Researcher: The site on this bacterial Rrf2 family transcriptional regulator mixes greasy side chains with charged ones. How does a helical minibinder cover the first kind while satisfying the second?

The target is: MFNQTCEYAVRAAIAIARHEAGQYVLARELSRELDLPHQYLAKILQQLAKARILESSRGRLGGFRLARGAAKTRLLDIVAPFEDLRRTDQCVMGQKVCSDATACPMHDFWAAVRKRYHDELEGKTLADFVNFENSRRPA

The starting binder is: SFEFALLMTQVDIVMKLQDYYEEAKKSDKKGRKKLFKELMKFIKNRFKNLAKENKNMSKEEKKEAEKMEKRFEKMAKQIDKMLD

Modelled complex:
């Protein structure tokens, strides 16, 4: 199940990447920046740290930073801890029902969406989003 | 961006359609009807969230989102019909 958690995980990772390289960022600060409930965001950050996408510092007020540089952190790396990616490879109605000979009306649509999704996850890094967001910041 | 947010919305709803199909085929008629109501509500709410997160959507982007919402509602009905 793809869920809102994945979206917020990506947004949190981008926000961290915008800070100075190597800087630990407090969950409370990120909560304010993203306008997200603190406890919800903290759970996301802890899961990313468990997956070694982020590093946490010691202490009660510990912060989070990227374990590797933004250019070495793909969107796929961020999403994987929160989603069973095998599900995105499946047809909506199961593999056997959605063959070319018995394709459901969603076959072509899902194939296109799935391709765009996987291309985005594998092809983009956090550095791409930091640079993109800077050039596309609202006036 | 709108394009990324719309992509995420599409993926989220397609996976929910899959969840619906798998659960509905295990359910009696009463349970299936409840699950379908929840599916339709999920689609509607997901597009509400898309609009909320992208307040500066252009006129063209709003039309694209509305067209896609209607398309997913039709797909949900098609999936439901396939359970018959």
């Amino acid at each position: 199940m793809f869920n809102q958690t994945c979206e917020y995980a990506v947004r949190a990772a981008i926000a961290i990447a915008r800070h100075e390289a190597g800087q630990y960022v407090l969950a409370r600060e990120l909560s304010r920046e993203l306008d997200l409930p603190h406890q919800y965001l903290a759970k996301i950050l802890q899961q990313l740290a468990k997956a070694r996408i982020l590093e946490s510092s010691r202490g009660r007020l510990g912060g989070f930073r990227l374990a590797r540089g933004a250019a070495k952190t793909r969107l796929l790396d961020i999403v994987a801890p929160f989603e069973d990616l095998r599900r995105t490879d499946q047809c909506v109605m199961g593999q056997k029902v959605c063959s070319d000979a018995t394709a459901c009306p969603m076959h072509d649509f899902w194939a296109a969406v799935r391709k765009r999704y996987h291309d985005e996850l594998e092809g983009k890094t956090l550095a791409d989003f930091v640079n993109f967001e800077n050039s596309r910041r609202p006036a | 961006s709108f394009e990324f947010a719309l992509l995420m919305t599409q993926v989220d709803i397609v996976m929910k359609l899959q969840d619906y199909y798998e659960e509905a085929k295990k359910s009696d008629k009463k349970g299936r009807k409840k699950l379908f109501k929840e599916l339709m509500k999920f689609i509607k709410n997901r597009f509400k969230n898309l609009a909320k997160e992208n307040k500066n959507m252009s006129k063209e982007e709003k039309k694209e989102a509305e067209k896609m919402e209607k398309r997913f509602e039709k797909m949900a009905k098609q999936i439901d019909k396939m359970l018959d």

Modeller: Each candidate probes that with replacements in the binder, judged against the running best. Nothing is measured in a lab; structures and effects alike are computed.

Researcher: Would D12->N/F72->L leave the binder holding the target any differently from the start?

Modeller: Yes, more strongly, by prediction. On helix 1, D12 rests against the target's N3, whereas N12 hydrogen-bonds to its E7, an acid that aspartate would tend to repel. On helix 3, L72 keeps the contact with the target's F109. Neither earns sole credit, and both carry forward.

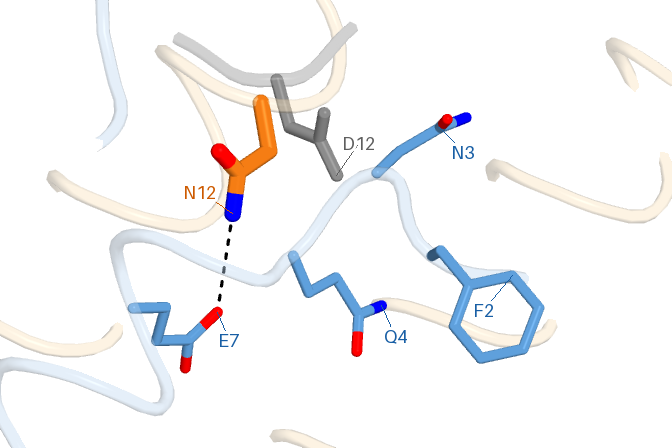
D12->N beside the target's N3 and E7, with the old side chain gray, the new one orange and target residues blue. Only one of the repeated predictions is pictured each time, with dashes for its possible hydrogen bonds; a bond that most other predictions lack is treated as absent in the text.

Researcher: Tell me whether Q18->R/R71->K gains or loses affinity.

Modeller: Neither; predicted affinity is about unchanged. Like glutamine, R18 on helix 1 hydrogen-bonds to the target's loop backbone, but it brings positive charge near the target's R87, perhaps cancelling any benefit. K71 on helix 3 still leans on the target's F109. The running best stays.

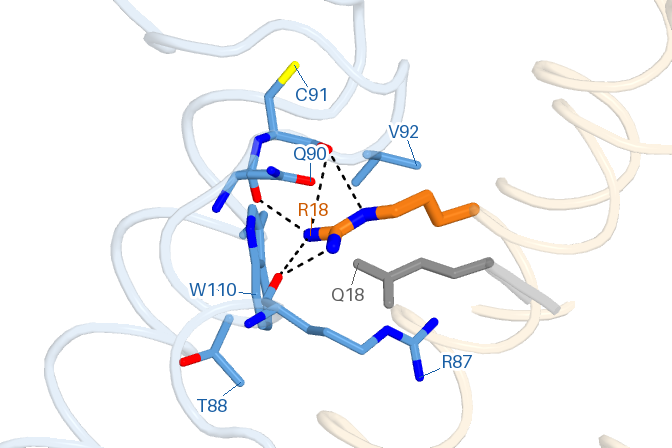
Q18->R with the target's R87, Q90, C91 and V92.

Researcher: Categorise F4->L/V14->T: affinity-enhancing, affinity-reducing or affinity-neutral.

Modeller: Affinity-enhancing, as modelled. On helix 1, L4 keeps the target's L75 and F129 but gives up V10 and E120, while T14 keeps the target's W110 and gives up F109. Fewer contacts don't explain a gain, but this becomes the running best.

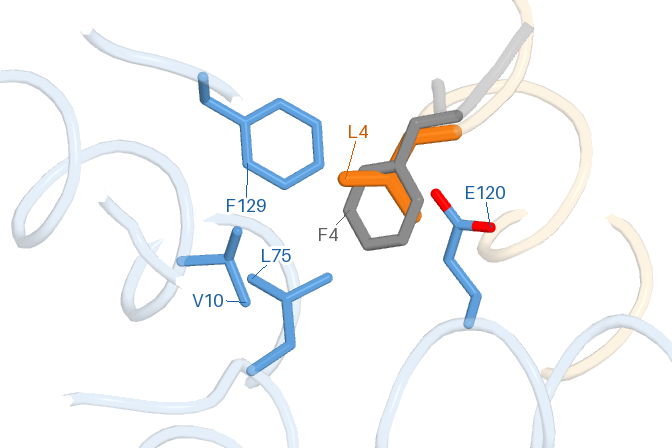
F4->L with the target's V10, L75, E120 and F129.

Researcher: Is L7->I/I79->N an improvement?

Modeller: No, it is predicted to be on par and isn't kept. I7 on helix 1 meets the target's R116 and Y117, as leucine does. On helix 3, N79 retains the target's M93 and M106 and adds C104 and P105, so this spot seems to tolerate a polar group.

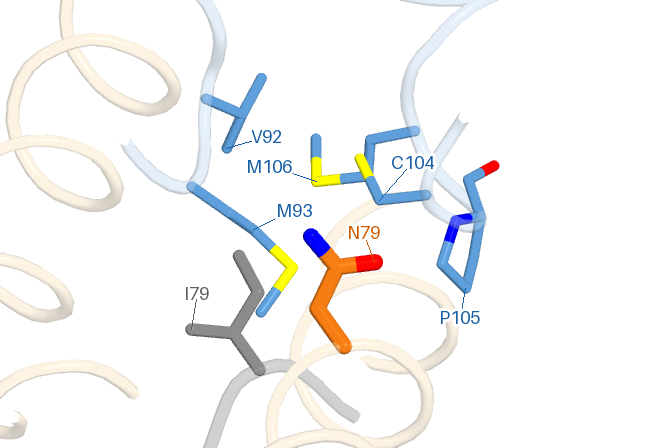
I79->N with the target's M93, C104, P105 and M106.

Researcher: Can I order N12->E/M82->E without worrying about losing binding?

Modeller: No, binding is expected to drop. E12 still touches the target's N3 but restores negative charge there. On helix 3, M82 covers the target's M93 and P105, while E82 finds no lasting partner, plausibly because a carboxylate suits that greasy patch poorly.

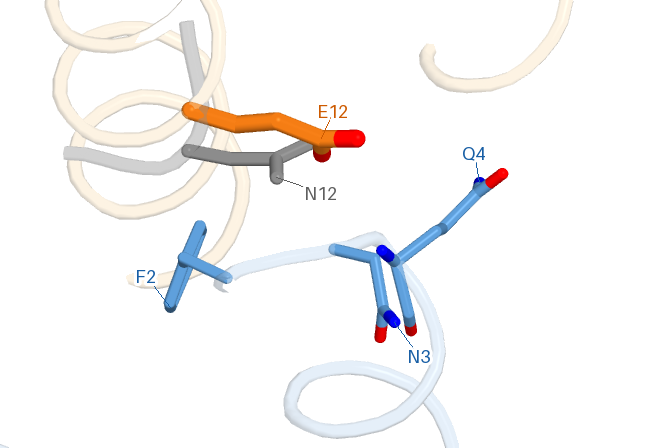
N12->E with the target's F2, N3 and Q4.

Researcher: Would L7->V/T14->R change how the binder holds on?

Modeller: Yes, the predicted hold is weaker. V7 keeps leucine's partners. R14 keeps the target's W110 and reaches the backbone of its R87 and Q90, but the binder's V11 loses W110 and its M15 loses a backbone hydrogen bond to R87. The long arginine may crowd its neighbours.

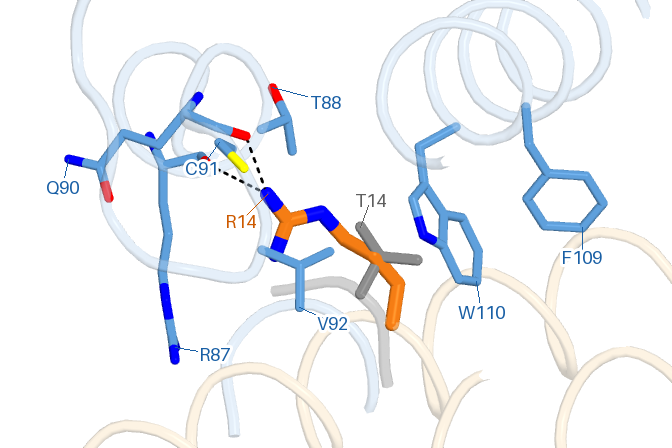
T14->R with the target's R87, Q90, V92 and W110.

Researcher: Does D19->F gain or lose affinity?

Modeller: It loses predicted affinity. D19 on helix 1 forms a salt bridge with the target's R87, whereas F19 settles against nothing. The binder's M15 and Q18 also lose hydrogen bonds to R87, suggesting that the acid holds this arginine in place for them.

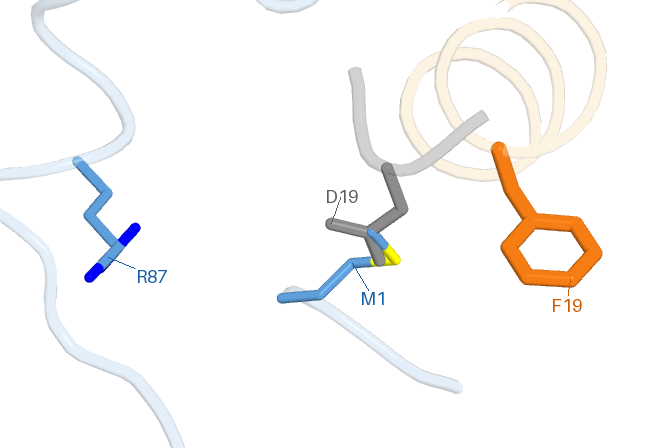
D19->F with the target's M1 and R87.

Researcher: How would you categorise L17->W?

Modeller: Strongly affinity-reducing in the prediction. L17 on helix 1 sits against the target's M106; W17 meets its W110 and V113 instead. The binder shifts, pulling its L7 off the target's R116 and Y117. The indole is probably too large for the original fit.

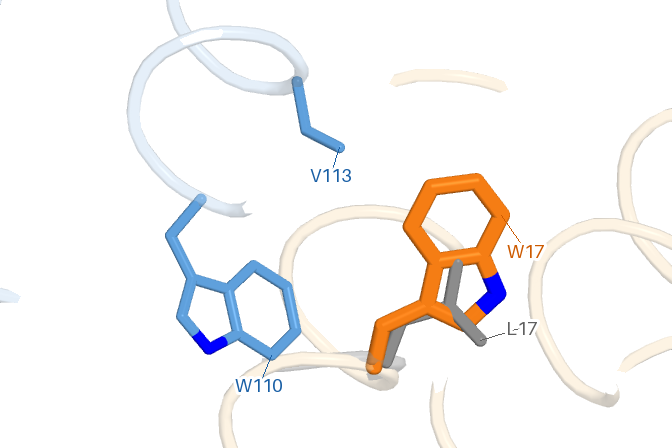
L17->W with the target's W110 and V113, the old binder laid onto the new pose.

Researcher: Is Q18->E an improvement over the running best?

Modeller: No, it's a predicted step backward. Q18 hydrogen-bonds to the target's R87 and V92 backbone. E18 abandons both for the target's W110 and a salt bridge with R114. Glutamate cannot donate hydrogen bonds as an amide does, which may be why it leaves the loop.

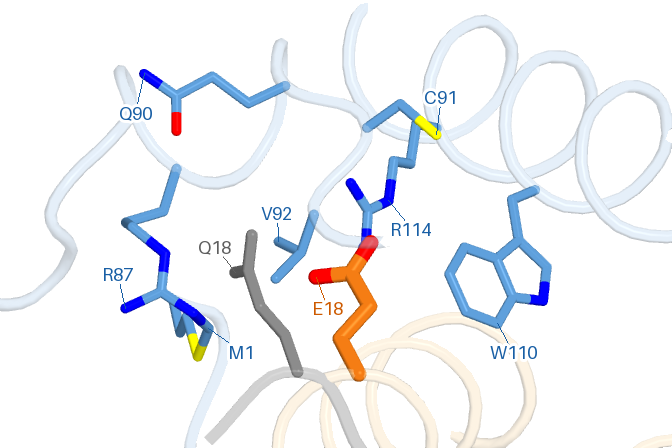
Q18->E with the target's R87, V92, W110 and R114.

Researcher: Can I order Q10->K/E53->K and keep the binding?

Modeller: No, modelled binding falls. K10 on helix 1 touches the target's F109 and V113, just like glutamine. On helix 2, E53 forms a salt bridge with the target's R11, while K53 puts like charges together, the likelier cause.

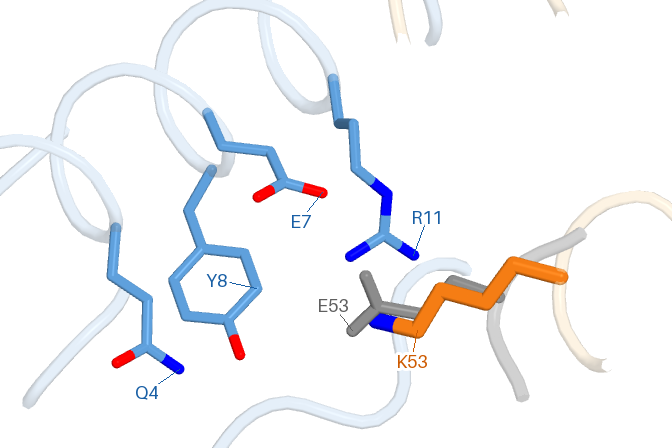
E53->K with the target's E7 and R11.

Researcher: Would R46->Q/M75->Y bind any differently?

Modeller: Yes, more weakly, according to the prediction. On helix 2, R46 touches the target's Q4 and forms a salt bridge with its E7; Q46 does neither. On helix 3, Y75 keeps methionine's contacts with the target's M106 and F109 and adds P105, apparently without compensating.

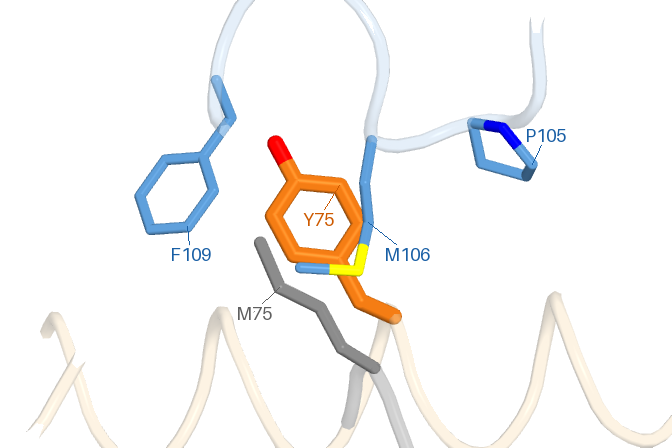
M75->Y with the target's P105, M106 and F109.

Researcher: Tell me whether L7->K/R71->I gains or loses affinity.

Modeller: It loses a great deal of predicted affinity. L7 normally lies against the target's R116 and Y117, and R71 against its F109, but this candidate has no reliable placement, so its contacts can't be read. Lysine beside that arginine is a suspect, no more.

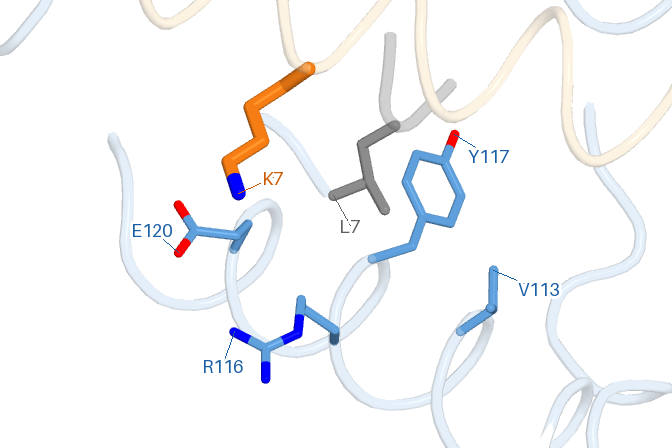
L7->K with the target's R116 and Y117.

Researcher: Categorise R46->Q/M75->G.

Modeller: Affinity-reducing, as computed. The salt bridge to the target's E7 goes again, and G75 only grazes the target's M106 and leaves F109. Glycine also tends to loosen helices. Both candidates with Q46 fall back, which implicates it without isolating it.

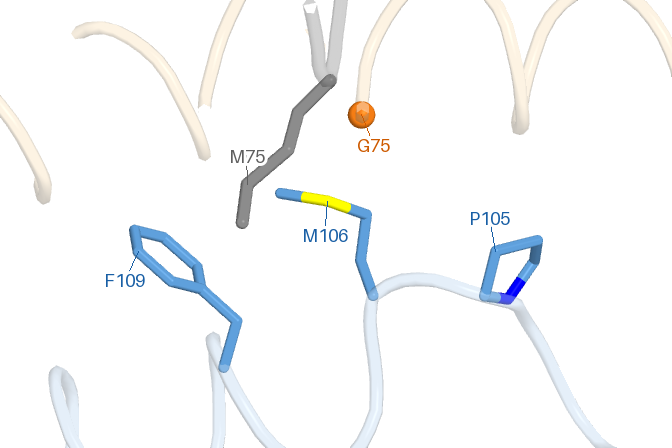
M75->G with the target's P105, M106 and F109.

Researcher: Is M15->F an improvement?

Modeller: Yes, a predicted improvement, and the new running best. On helix 1, F15 keeps methionine's contacts with the target's R87, T88 and W110, including the backbone hydrogen bond, and trades F2 for E83. The binder's N12 and Q18 gain hydrogen bonds to the target's backbone. The rigid ring probably fills this space better and steadies its neighbours.

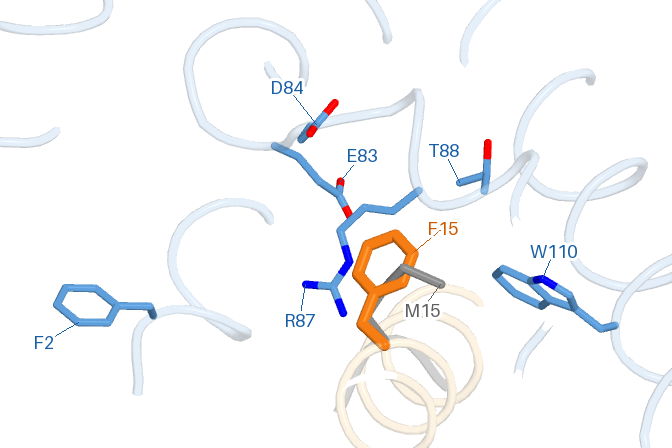
M15->F with the target's E83, R87, T88 and W110.

Researcher: Can I order L7->F/E22->S without risking binding?

Modeller: No, binding is expected to drop sharply. F7 keeps leucine's partners, the target's R116, Y117 and E120, and S22 on helix 1 loses only a glancing contact with its Q95. The binder's L4, Q10 and N12 also lose contacts, so the ring may nudge the helix, though that hardly explains so large a loss.

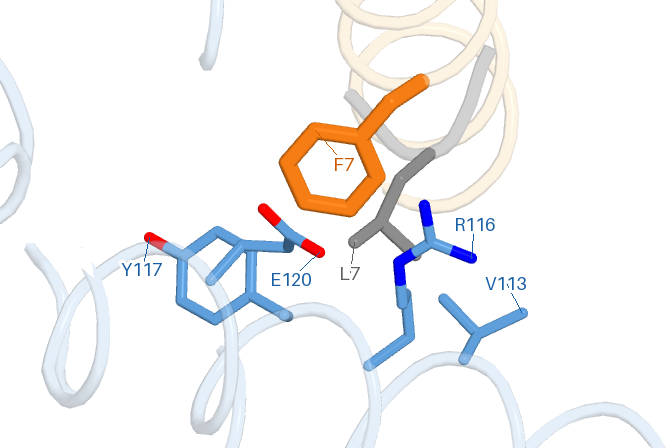
L7->F with the target's R116, Y117 and E120.

Researcher: Would V11->A/E53->R alter the binding?

Modeller: Yes, it is predicted to be far weaker. On helix 1, V11 spans the target's W110 and Y117, but A11 reaches only Y117, and the binder's F15 loses W110 too. R53 turns the salt bridge with the target's R11 into likely repulsion. Both replacements may contribute.

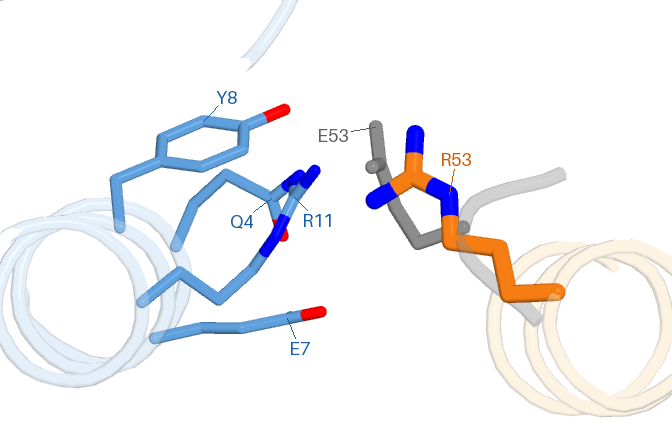
E53->R with the target's E7 and R11.

Researcher: Does L17->F/N49->L gain or lose affinity?

Modeller: It loses affinity in the prediction. F17 keeps the target's M106 and adds V92, though a ring may again be too bulky here. On helix 2, N49 hydrogen-bonds to the target's Q4, which L49 merely brushes. The two effects can't be separated.

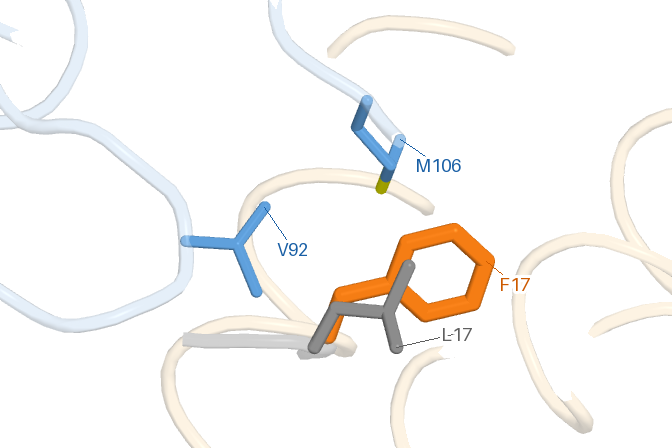
L17->F with the target's V92 and M106.

Researcher: Which design comes out best overall?

Modeller: The one carrying F4->L/D12->N/V14->T/M15->F/F72->L. It is predicted to bind far better than the start, with a confidently modelled interface.

Its sequence is: SFELALLMTQVNITFKLQDYYEEAKKSDKKGRKKLFKELMKFIKNRFKNLAKENKNMSKEEKKEAEKMEKRLEKMAKQIDKMLD

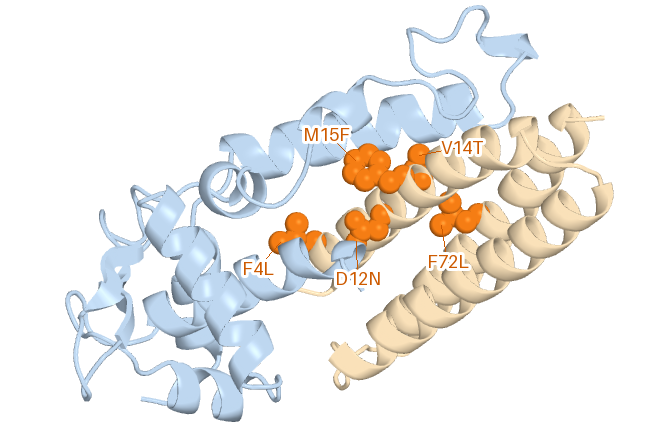
The final complex, target pale blue and binder pale orange, with side chains that differ from the start as orange spheres.

Researcher: So what does this target want from a binder?

Modeller: The predictions favor a closely fitted, mostly hydrophobic helix 1. That means the binder's L4 against the target's L75 and F129, L7 against Y117, V11 and a small T14 against W110, and L17 against M106. An aromatic ring at binder position 15 is the one gain traced to a single replacement. From helix 3, the binder's L72, M75 and M82 cover the target's F109, M106, P105 and M93.

Around that core they favor matched polar partners: the binder's D19 and Q18 for the target's R87 and the adjoining loop, E53 for R11, R46 for E7, and neutral amides at 12 and 49 for N3 and Q4.

They disfavor tryptophan at binder position 17, glutamate at 18 and phenylalanine at 19. Less certainly, since these come in pairs, avoid positive charge at 53, lysine or a ring at 7, arginine at 14, alanine at 11, acids at 12 and 82, and giving up R46.